Researcher: This site poses a mixed chemical problem: two arginines want negative partners, while a tyrosine, a valine and short helix side chains offer grease to pack against, with an aspartate close by. The target is a DNA-binding protein from Alphaproteobacteria, perhaps one domain of it.
Target sequence: MDIRDIFAQNIRRVRRQRGVSQEELASLANIDRTYVSALERSVYSASLDVVASIAKALDVEPHELLLKSRRN
The binder is a nanobody, numbered straight along its chain.
Starting binder: QVQLVESGGGLVQPGGSLRLSCAASGSGFSRAIVGWYRQAPGEQRESVASMFGPDDIEYADSVKGRFTISRDNAKNTVALQMNSLKPEDTAVYYCHALLANGYGYVQYWGQGTQVTVSS

In silico complex, binder last:
């Protein structure tokens, strides 16, 4: 599984657990909503700064968004 | 360096249709995620439609079933077909291109084209 896929799946999972829409996440992370959607679709690779901004917005540590699912 | 120029805006009655077009020039357009945003007076700019791939398109809930985005890579154009227009669709519409780079992403915007839906 590609790291972009892992990140996409983790963003989607954590965001949904928090009841946060893609638009809300984009606002909290101060990035464009289309870019959030692109990341969740594994279209682009995020920079470390973007990973950190998303993690902060979702109230998790950055590494949590980069770990493979244990059910994998 | 992508440059975007919109056309096709105007005044239309409720229930009418308009087709917006966006001509792109510059390098990197073929790799860009393309789409349309709009901004009504006093409101934040909002995403209307984004094309992540030929079969991977996302629309705002308020326009689903009424608007259709299309792209012609050979001509470097993006279009937005707007049907069943409503007064709440009144806004400046912006062509948008998003391209990832090593820092995150860059965005390119057109100058905007006014769409007014009124009797």
């Amino acid at each position: 599984m590609d790291i972009r896929d892992i990140f996409a799946q983790n963003i989607r999972r954590v965001r949904r657990q928090r009841g946060v829409s893609q638009e809300e996440l984009a606002s909290l992370a101060n990035i464009d909503r289309t870019y959030v959607s692109a990341l969740e679709r594994s279209v682009y690779s995020a920079s470390l700064d973007v990973v950190a901004s998303i993690a902060k917005a979702l109230d998790v540590e950055p590494h949590e968004l980069l770990l493979k699912s244990r059910r994998n | 360096q992508v440059q975007l120029v919109e056309s096709g805006g105007g005044l239309v009655q409720p229930g009418g249709s308009l087709r917006l077009s966006c001509a792109a020039s510059g390098s990197g357009f073929s790799r860009a995620i393309v789409g349309w945003y709009r901004q009504a007076p006093g409101e934040q700019r909002e995403s209307v439609a984004s094309m992540f791939g030929p079969d991977d398109i996302e629309y705002a809930d308020s326009v689903k079933g009424r608007f259709t985005i299309s792209r012609d890579n050979a001509k470097n154009t993006v279009a937005l077909q707007m049907n069943s227009l409503k007064p709440e669709d009144t806004a400046v519409y912006y062509c948008h291109a998003l391209l990832a780079n090593g820092y995150g992403y860059v965005q390119y915007w057109g100058q905007g084209t006014q769409v007014t839906v009124s009797s």

How does the start meet the site?

Modeller: Everything here, structures and binding effects alike, is computed from models and untested in the laboratory. In the starting model, the binder's Asp56 and Glu58, in CDR2, form salt bridges with the target's Arg41, and Glu58 also reaches target Arg33. Binder Phe52 packs among target Thr34, Ser37, Ala38, Arg41 and Val43. From CDR3, binder Tyr105 covers target Ile31, Asp32 and Tyr35, and Leu98 and Ala100 pack against target Tyr44.

Researcher: Round 1 is G104I, in CDR3. What does a branched, greasy side chain do there?

Modeller: It is predicted to bind far more weakly, so the start remains the incumbent. Gly104 lies lightly against target Tyr35, Ser47 and Val50; with Ile104 the model can no longer place the complex with confidence. Probably the added bulk has no room.

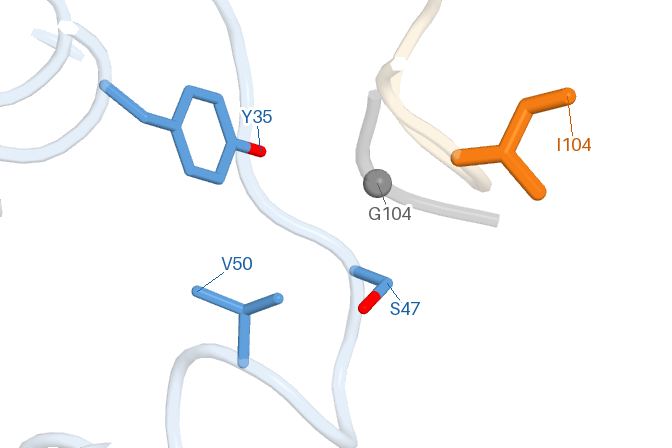
G104I beside target Tyr35, Ser47 and Val50, with the old side chain gray, the new one orange and the target blue. Dashes in these pictures mark polar contacts in a single prediction; the description keeps to bonds found in a majority of the models.

Researcher: Round 2 is Y103T, next door. Does the aromatic ring matter?

Modeller: The mutation is computed to be neutral, and the incumbent stays. Tyr103 gives a backbone hydrogen bond to target Ser47, and Thr103 keeps it. Since the side chain doesn't make that bond, its identity may matter little.

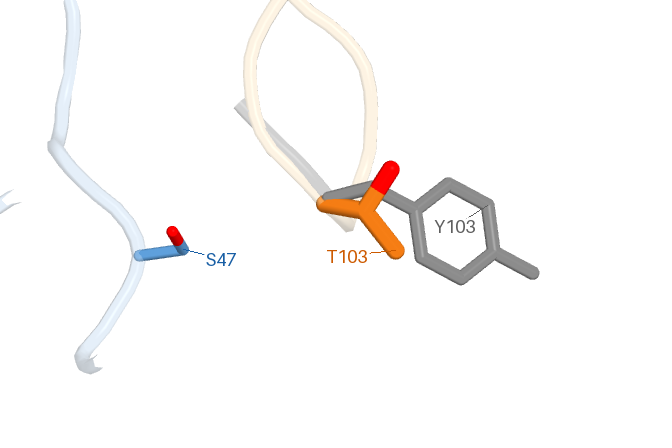
Y103T beside target Ser47.

Researcher: Round 3 joins CDR2 and CDR3: D56E + G104Q. One keeps its charge, the other adds a polar chain.

Modeller: Together they make a far poorer predicted binder; the incumbent holds. Asp56 had its salt bridge to target Arg41, and Gly104 its light touches, but neither replacement has a reliable modeled position. The pair doesn't show which mutation does the harm, though bulk at 104 is a plausible contributor.

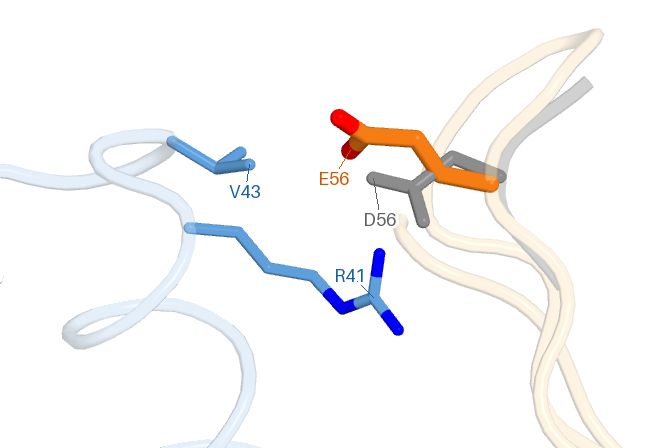
D56E + G104Q, shown with target Arg41 and Val43.

Researcher: Round 4 is Y103E + Y105M, both in CDR3. What becomes of the two tyrosines' contacts?

Modeller: This pair is computed to be strongly unfavorable and isn't carried forward. Tyr105 packs on target Ile31, Asp32 and Tyr35, and its side chain hydrogen-bonds to the backbone of Asp32. Methionine is greasy but lacks the ring and hydroxyl, a likely handicap. The model loses its confident placement, and the share due to Glu103 is unresolved.

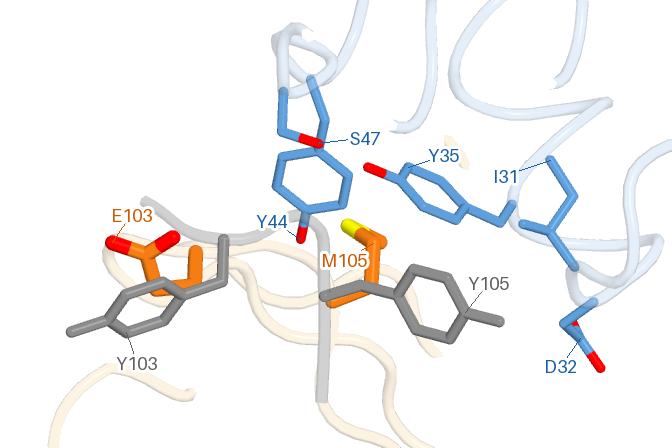
Y103E + Y105M near target Ile31, Asp32, Tyr35, Tyr44 and Ser47.

Researcher: Round 5 is L99R + G102E, adding opposite charges to CDR3. How do they fare?

Modeller: The double mutant is predicted to bind more tightly and becomes the incumbent. Yet residue 99 only grazes target Tyr44 before and after, and residue 102 does the same at target Ser47. The contacts don't explain the gain or divide it between the two.

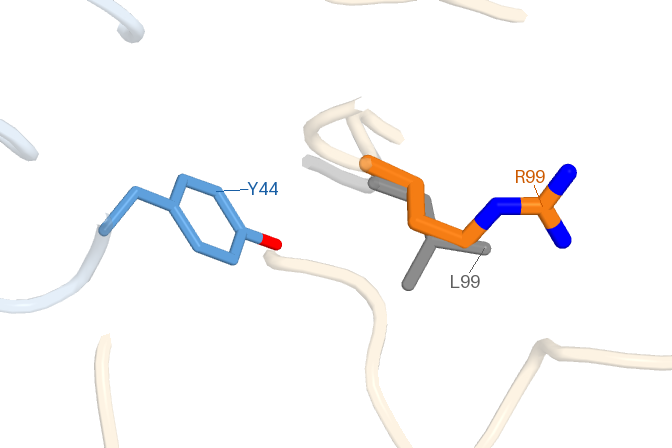
L99R near target Tyr44, from the L99R + G102E pair.

Researcher: Round 6 is Y103D + Y105V on that new background. Can a small greasy residue serve at 105 beside an acid at 103?

Modeller: It is a poorer predicted binder, so the incumbent stays. Tyr103 was only lightly placed against target Ser47 and Val50, whereas Tyr105 had its packing and hydrogen bond around Asp32. Neither new residue is placed reliably. Valine's lack of a ring and hydroxyl may contribute, but the pair leaves the blame shared.

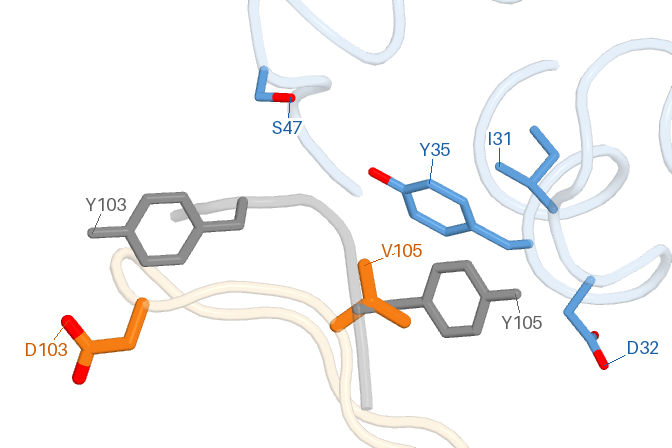
Y103D + Y105V near target Ile31, Asp32, Tyr35 and Ser47.

Researcher: Round 7 is A100V, a modest enlargement in CDR3. Does it improve the packing?

Modeller: No, it is computed to be unfavorable, and Ala100 stays in the incumbent. Both alanine and valine pack on target Tyr44, so the contact list doesn't account for the drop. Valine's extra bulk may fit less comfortably.

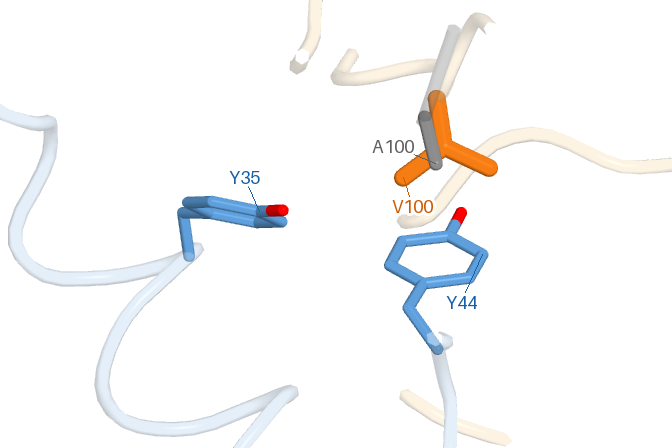
A100V beside target Tyr35 and Tyr44.

Researcher: Round 8 is F52N, in CDR2. What happens when a polar side chain takes the ring's place?

Modeller: The variant is predicted to bind far more weakly, leaving the incumbent unchanged. Phe52 packs across target Thr34, Ser37, Ala38, Arg41 and Val43; with Asn52 there is no trustworthy placement. A small polar side chain likely can't replace that broad greasy contact.

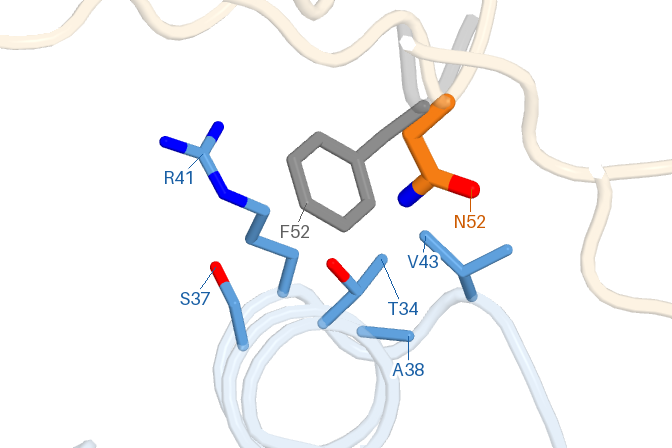
F52N, laid onto the earlier design's pose, near target Thr34, Ser37, Ala38, Arg41 and Val43.

Researcher: Round 9 is R31Y, in CDR1. Does losing a positive charge change anything?

Modeller: Overall, binding is predicted to be about the same, so Arg31 is kept. The hydrogen bond to target Tyr44 comes from the backbone of residue 31 and survives the mutation. Gly104's backbone also gains one to target Tyr35, without a clear benefit overall.

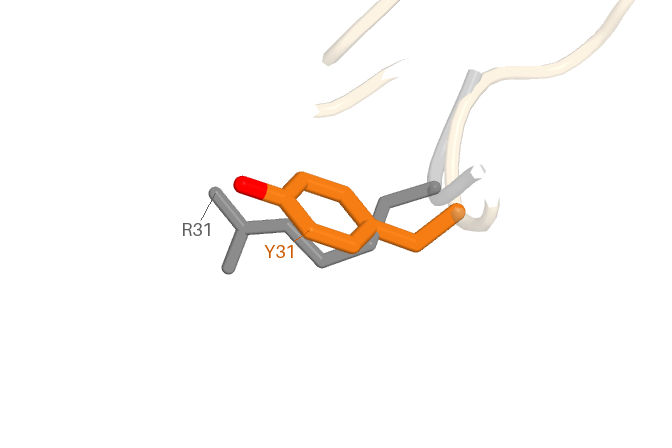
R31Y in CDR1, with no target residue close enough to be drawn.

Researcher: Round 10 is R99L + N101D. It restores the starting leucine at 99 and puts an acid at 101.

Modeller: That combination is a poorer predicted binder, and the incumbent keeps Arg99 and Asn101. Residue 99 still only brushes target Tyr44, and residue 101 has no steady target contact in either form. Elsewhere, the binder's Leu98 loses packing on target Asp32, while the binder's Ser47 gains a hydrogen bond to target Arg33. Neither mutation can be singled out.

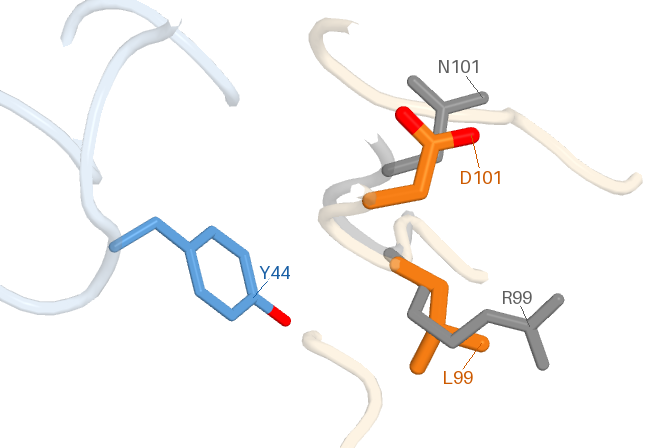
R99L + N101D, shown with target Tyr44.

Researcher: Round 11 is F52L. Is a greasy side chain without a ring enough?

Modeller: It is computed to be unfavorable; Phe52 remains. Leu52 packs only on target Ser37 and Ala38, giving up Thr34, Arg41 and Val43. Binder Ile33, His96 and Leu98 lose some packing too. New hydrogen bonds from binder Ser47, Ser50 and Gly104 don't make up for this in the prediction. Leucine's smaller, non-aromatic surface probably covers too little.

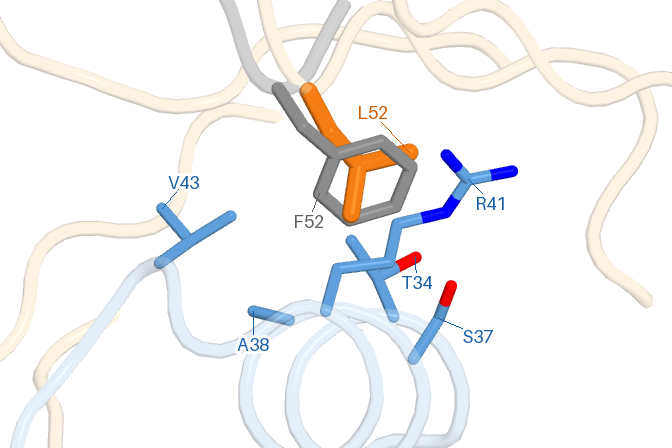
F52L near target Thr34, Ser37, Ala38, Arg41 and Val43.

Researcher: Round 12 is G104Y, an aromatic side chain in the tight part of CDR3. What is the result?

Modeller: The mutation is predicted to bind more weakly, and Gly104 stays in the incumbent. Glycine's light contacts with target Tyr35, Ser47 and Val50 give way to an uncertain placement. As with isoleucine, bulk is the likely problem.

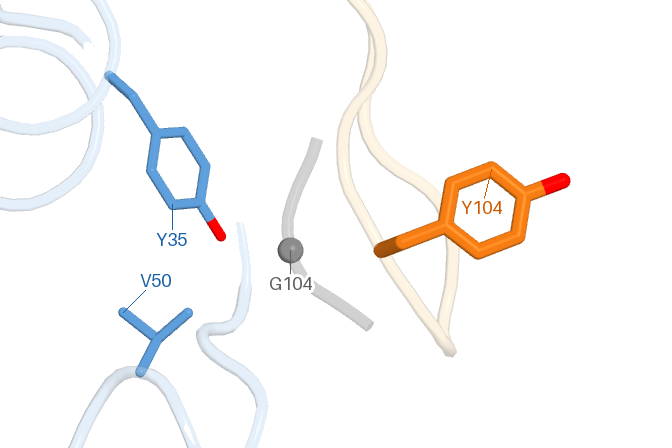
G104Y beside target Tyr35 and Val50.

Researcher: Round 13 is Y103L. Can a greasy, non-aromatic residue sit here?

Modeller: It can, but with no predicted advantage: the computed effect is neutral and the incumbent stands. Tyr103 lightly meets target Ser47 and Val50, and Leu103 keeps only the touch on Ser47. So little contact is at stake that the side chain probably contributes little.

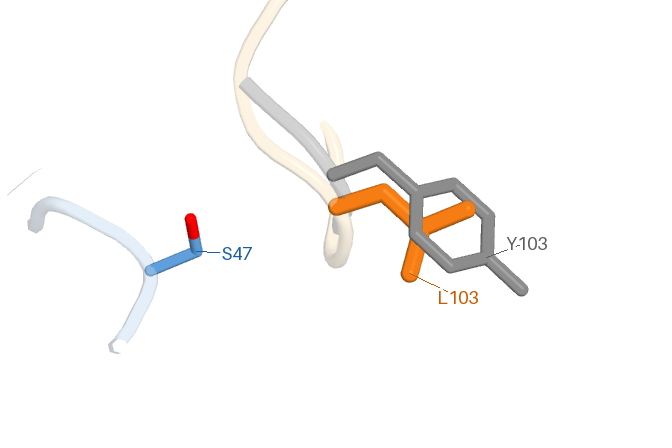
Y103L beside target Ser47.

Researcher: Round 14 is D56F, in CDR2. It trades an acid for a ring opposite an arginine.

Modeller: This is a poorer predicted binder, so Asp56 is retained. Phe56 still packs on target Arg41 but can't form the salt bridge, and losing that charge pairing is the likely cost. Binder His96 also loses its packing on target Thr34, while Gly104 gains a backbone hydrogen bond to target Tyr35.

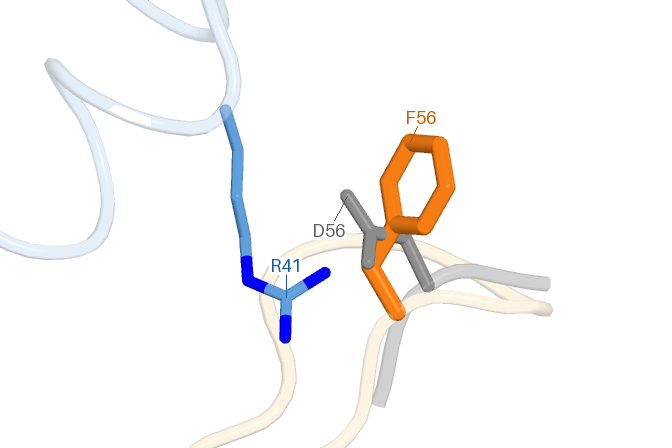
D56F beside target Arg41.

Researcher: Round 15 is Q107H, near the end of CDR3. How does the imidazole deal with the target's aspartate?

Modeller: It is computed to be favorable, and His107 joins the incumbent. Gln107 packs on target Asp32; His107 keeps that packing and adds a hydrogen bond to the same residue. This extra polar contact plausibly helps, even though binder Ile33 loses its packing on target Val43.

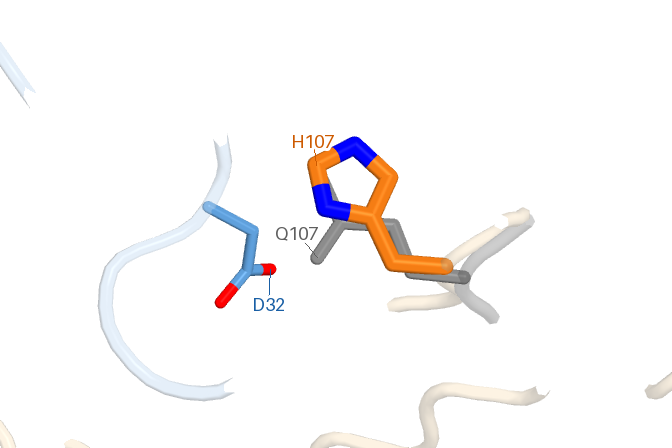
Q107H beside target Asp32.

Researcher: Round 16 is Y105L, this time with 103 untouched. What does it say about the tyrosine?

Modeller: Leu105 alone is predicted to bind far more weakly, and Tyr105 remains. The tyrosine's packing on target Ile31, Asp32 and Tyr35, with its hydrogen bond to the Asp32 backbone, gives way to an unreliable placement. Grease alone appears insufficient; the ring, the hydroxyl or both seem to be needed.

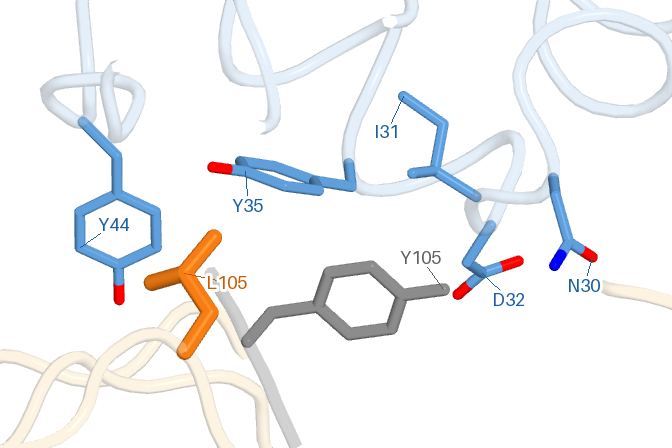
Y105L near target Asn30, Ile31, Asp32, Tyr35 and Tyr44.

Researcher: Round 17 is A32F, in CDR1. What does a large ring do at this position?

Modeller: It is predicted to bind more tightly and becomes the incumbent. Neither Ala32 nor Phe32 has a steady target contact, and binder Leu98 even loses packing on target Thr34. The contacts offer no explanation for the gain.

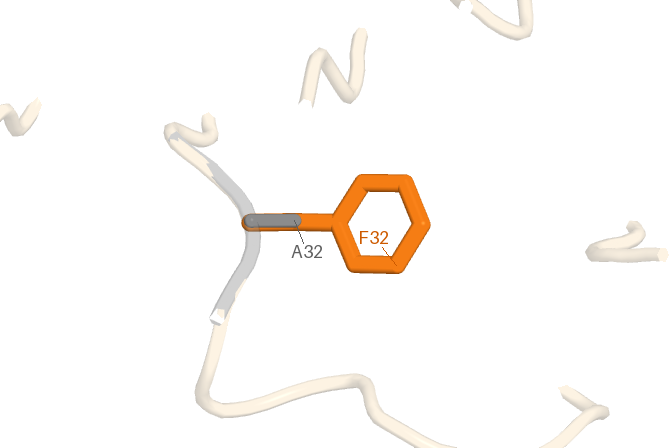
A32F in CDR1, with no target residue close enough to be drawn.

Researcher: Which design finishes as the best?

Modeller: The last incumbent, carrying L99R + G102E, Q107H and A32F. It is predicted to bind far more tightly than the start, with a confidently modeled interface.
Final binder: QVQLVESGGGLVQPGGSLRLSCAASGSGFSRFIVGWYRQAPGEQRESVASMFGPDDIEYADSVKGRFTISRDNAKNTVALQMNSLKPEDTAVYYCHALRANEYGYVHYWGQGTQVTVSS

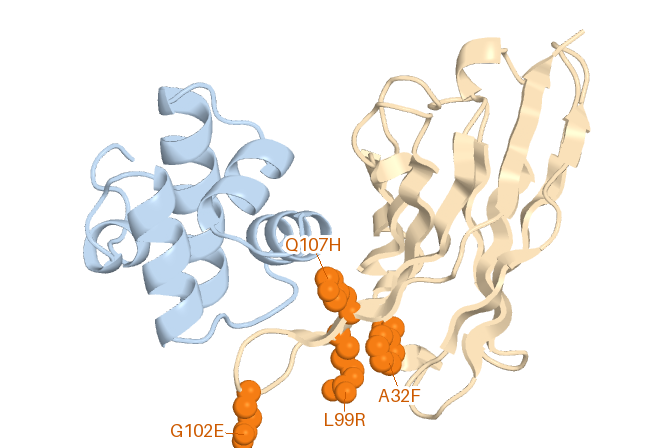
The whole final complex, with the target pale blue, the binder pale orange and the side chains that differ from the start as orange spheres.

Researcher: What, then, does this target want from a binder?

Modeller: The predictions favor acids in CDR2 facing the target's arginines. Asp56 pairs with Arg41, and replacing it with phenylalanine costs predicted binding; Glu58 bridges Arg33 and Arg41, though no round tests it. Position 52 wants a broad aromatic side chain, since both asparagine and leucine fare worse.

In CDR3, keep Tyr105 for its packing and its hydrogen bond at Asp32: leucine alone fails there, and methionine and valine fail in pairs. His107 adds a second polar link to Asp32. Leave Gly104 bare and Ala100 small, because added bulk is unfavorable in every single mutation tried at either.

Positions 31 and 103 look tolerant in the single swaps tried, where backbone hydrogen bonds do much of the work. Arg99 with Glu102, and Phe32, are favored for reasons the contacts don't reveal, so treat them as useful observations rather than rules.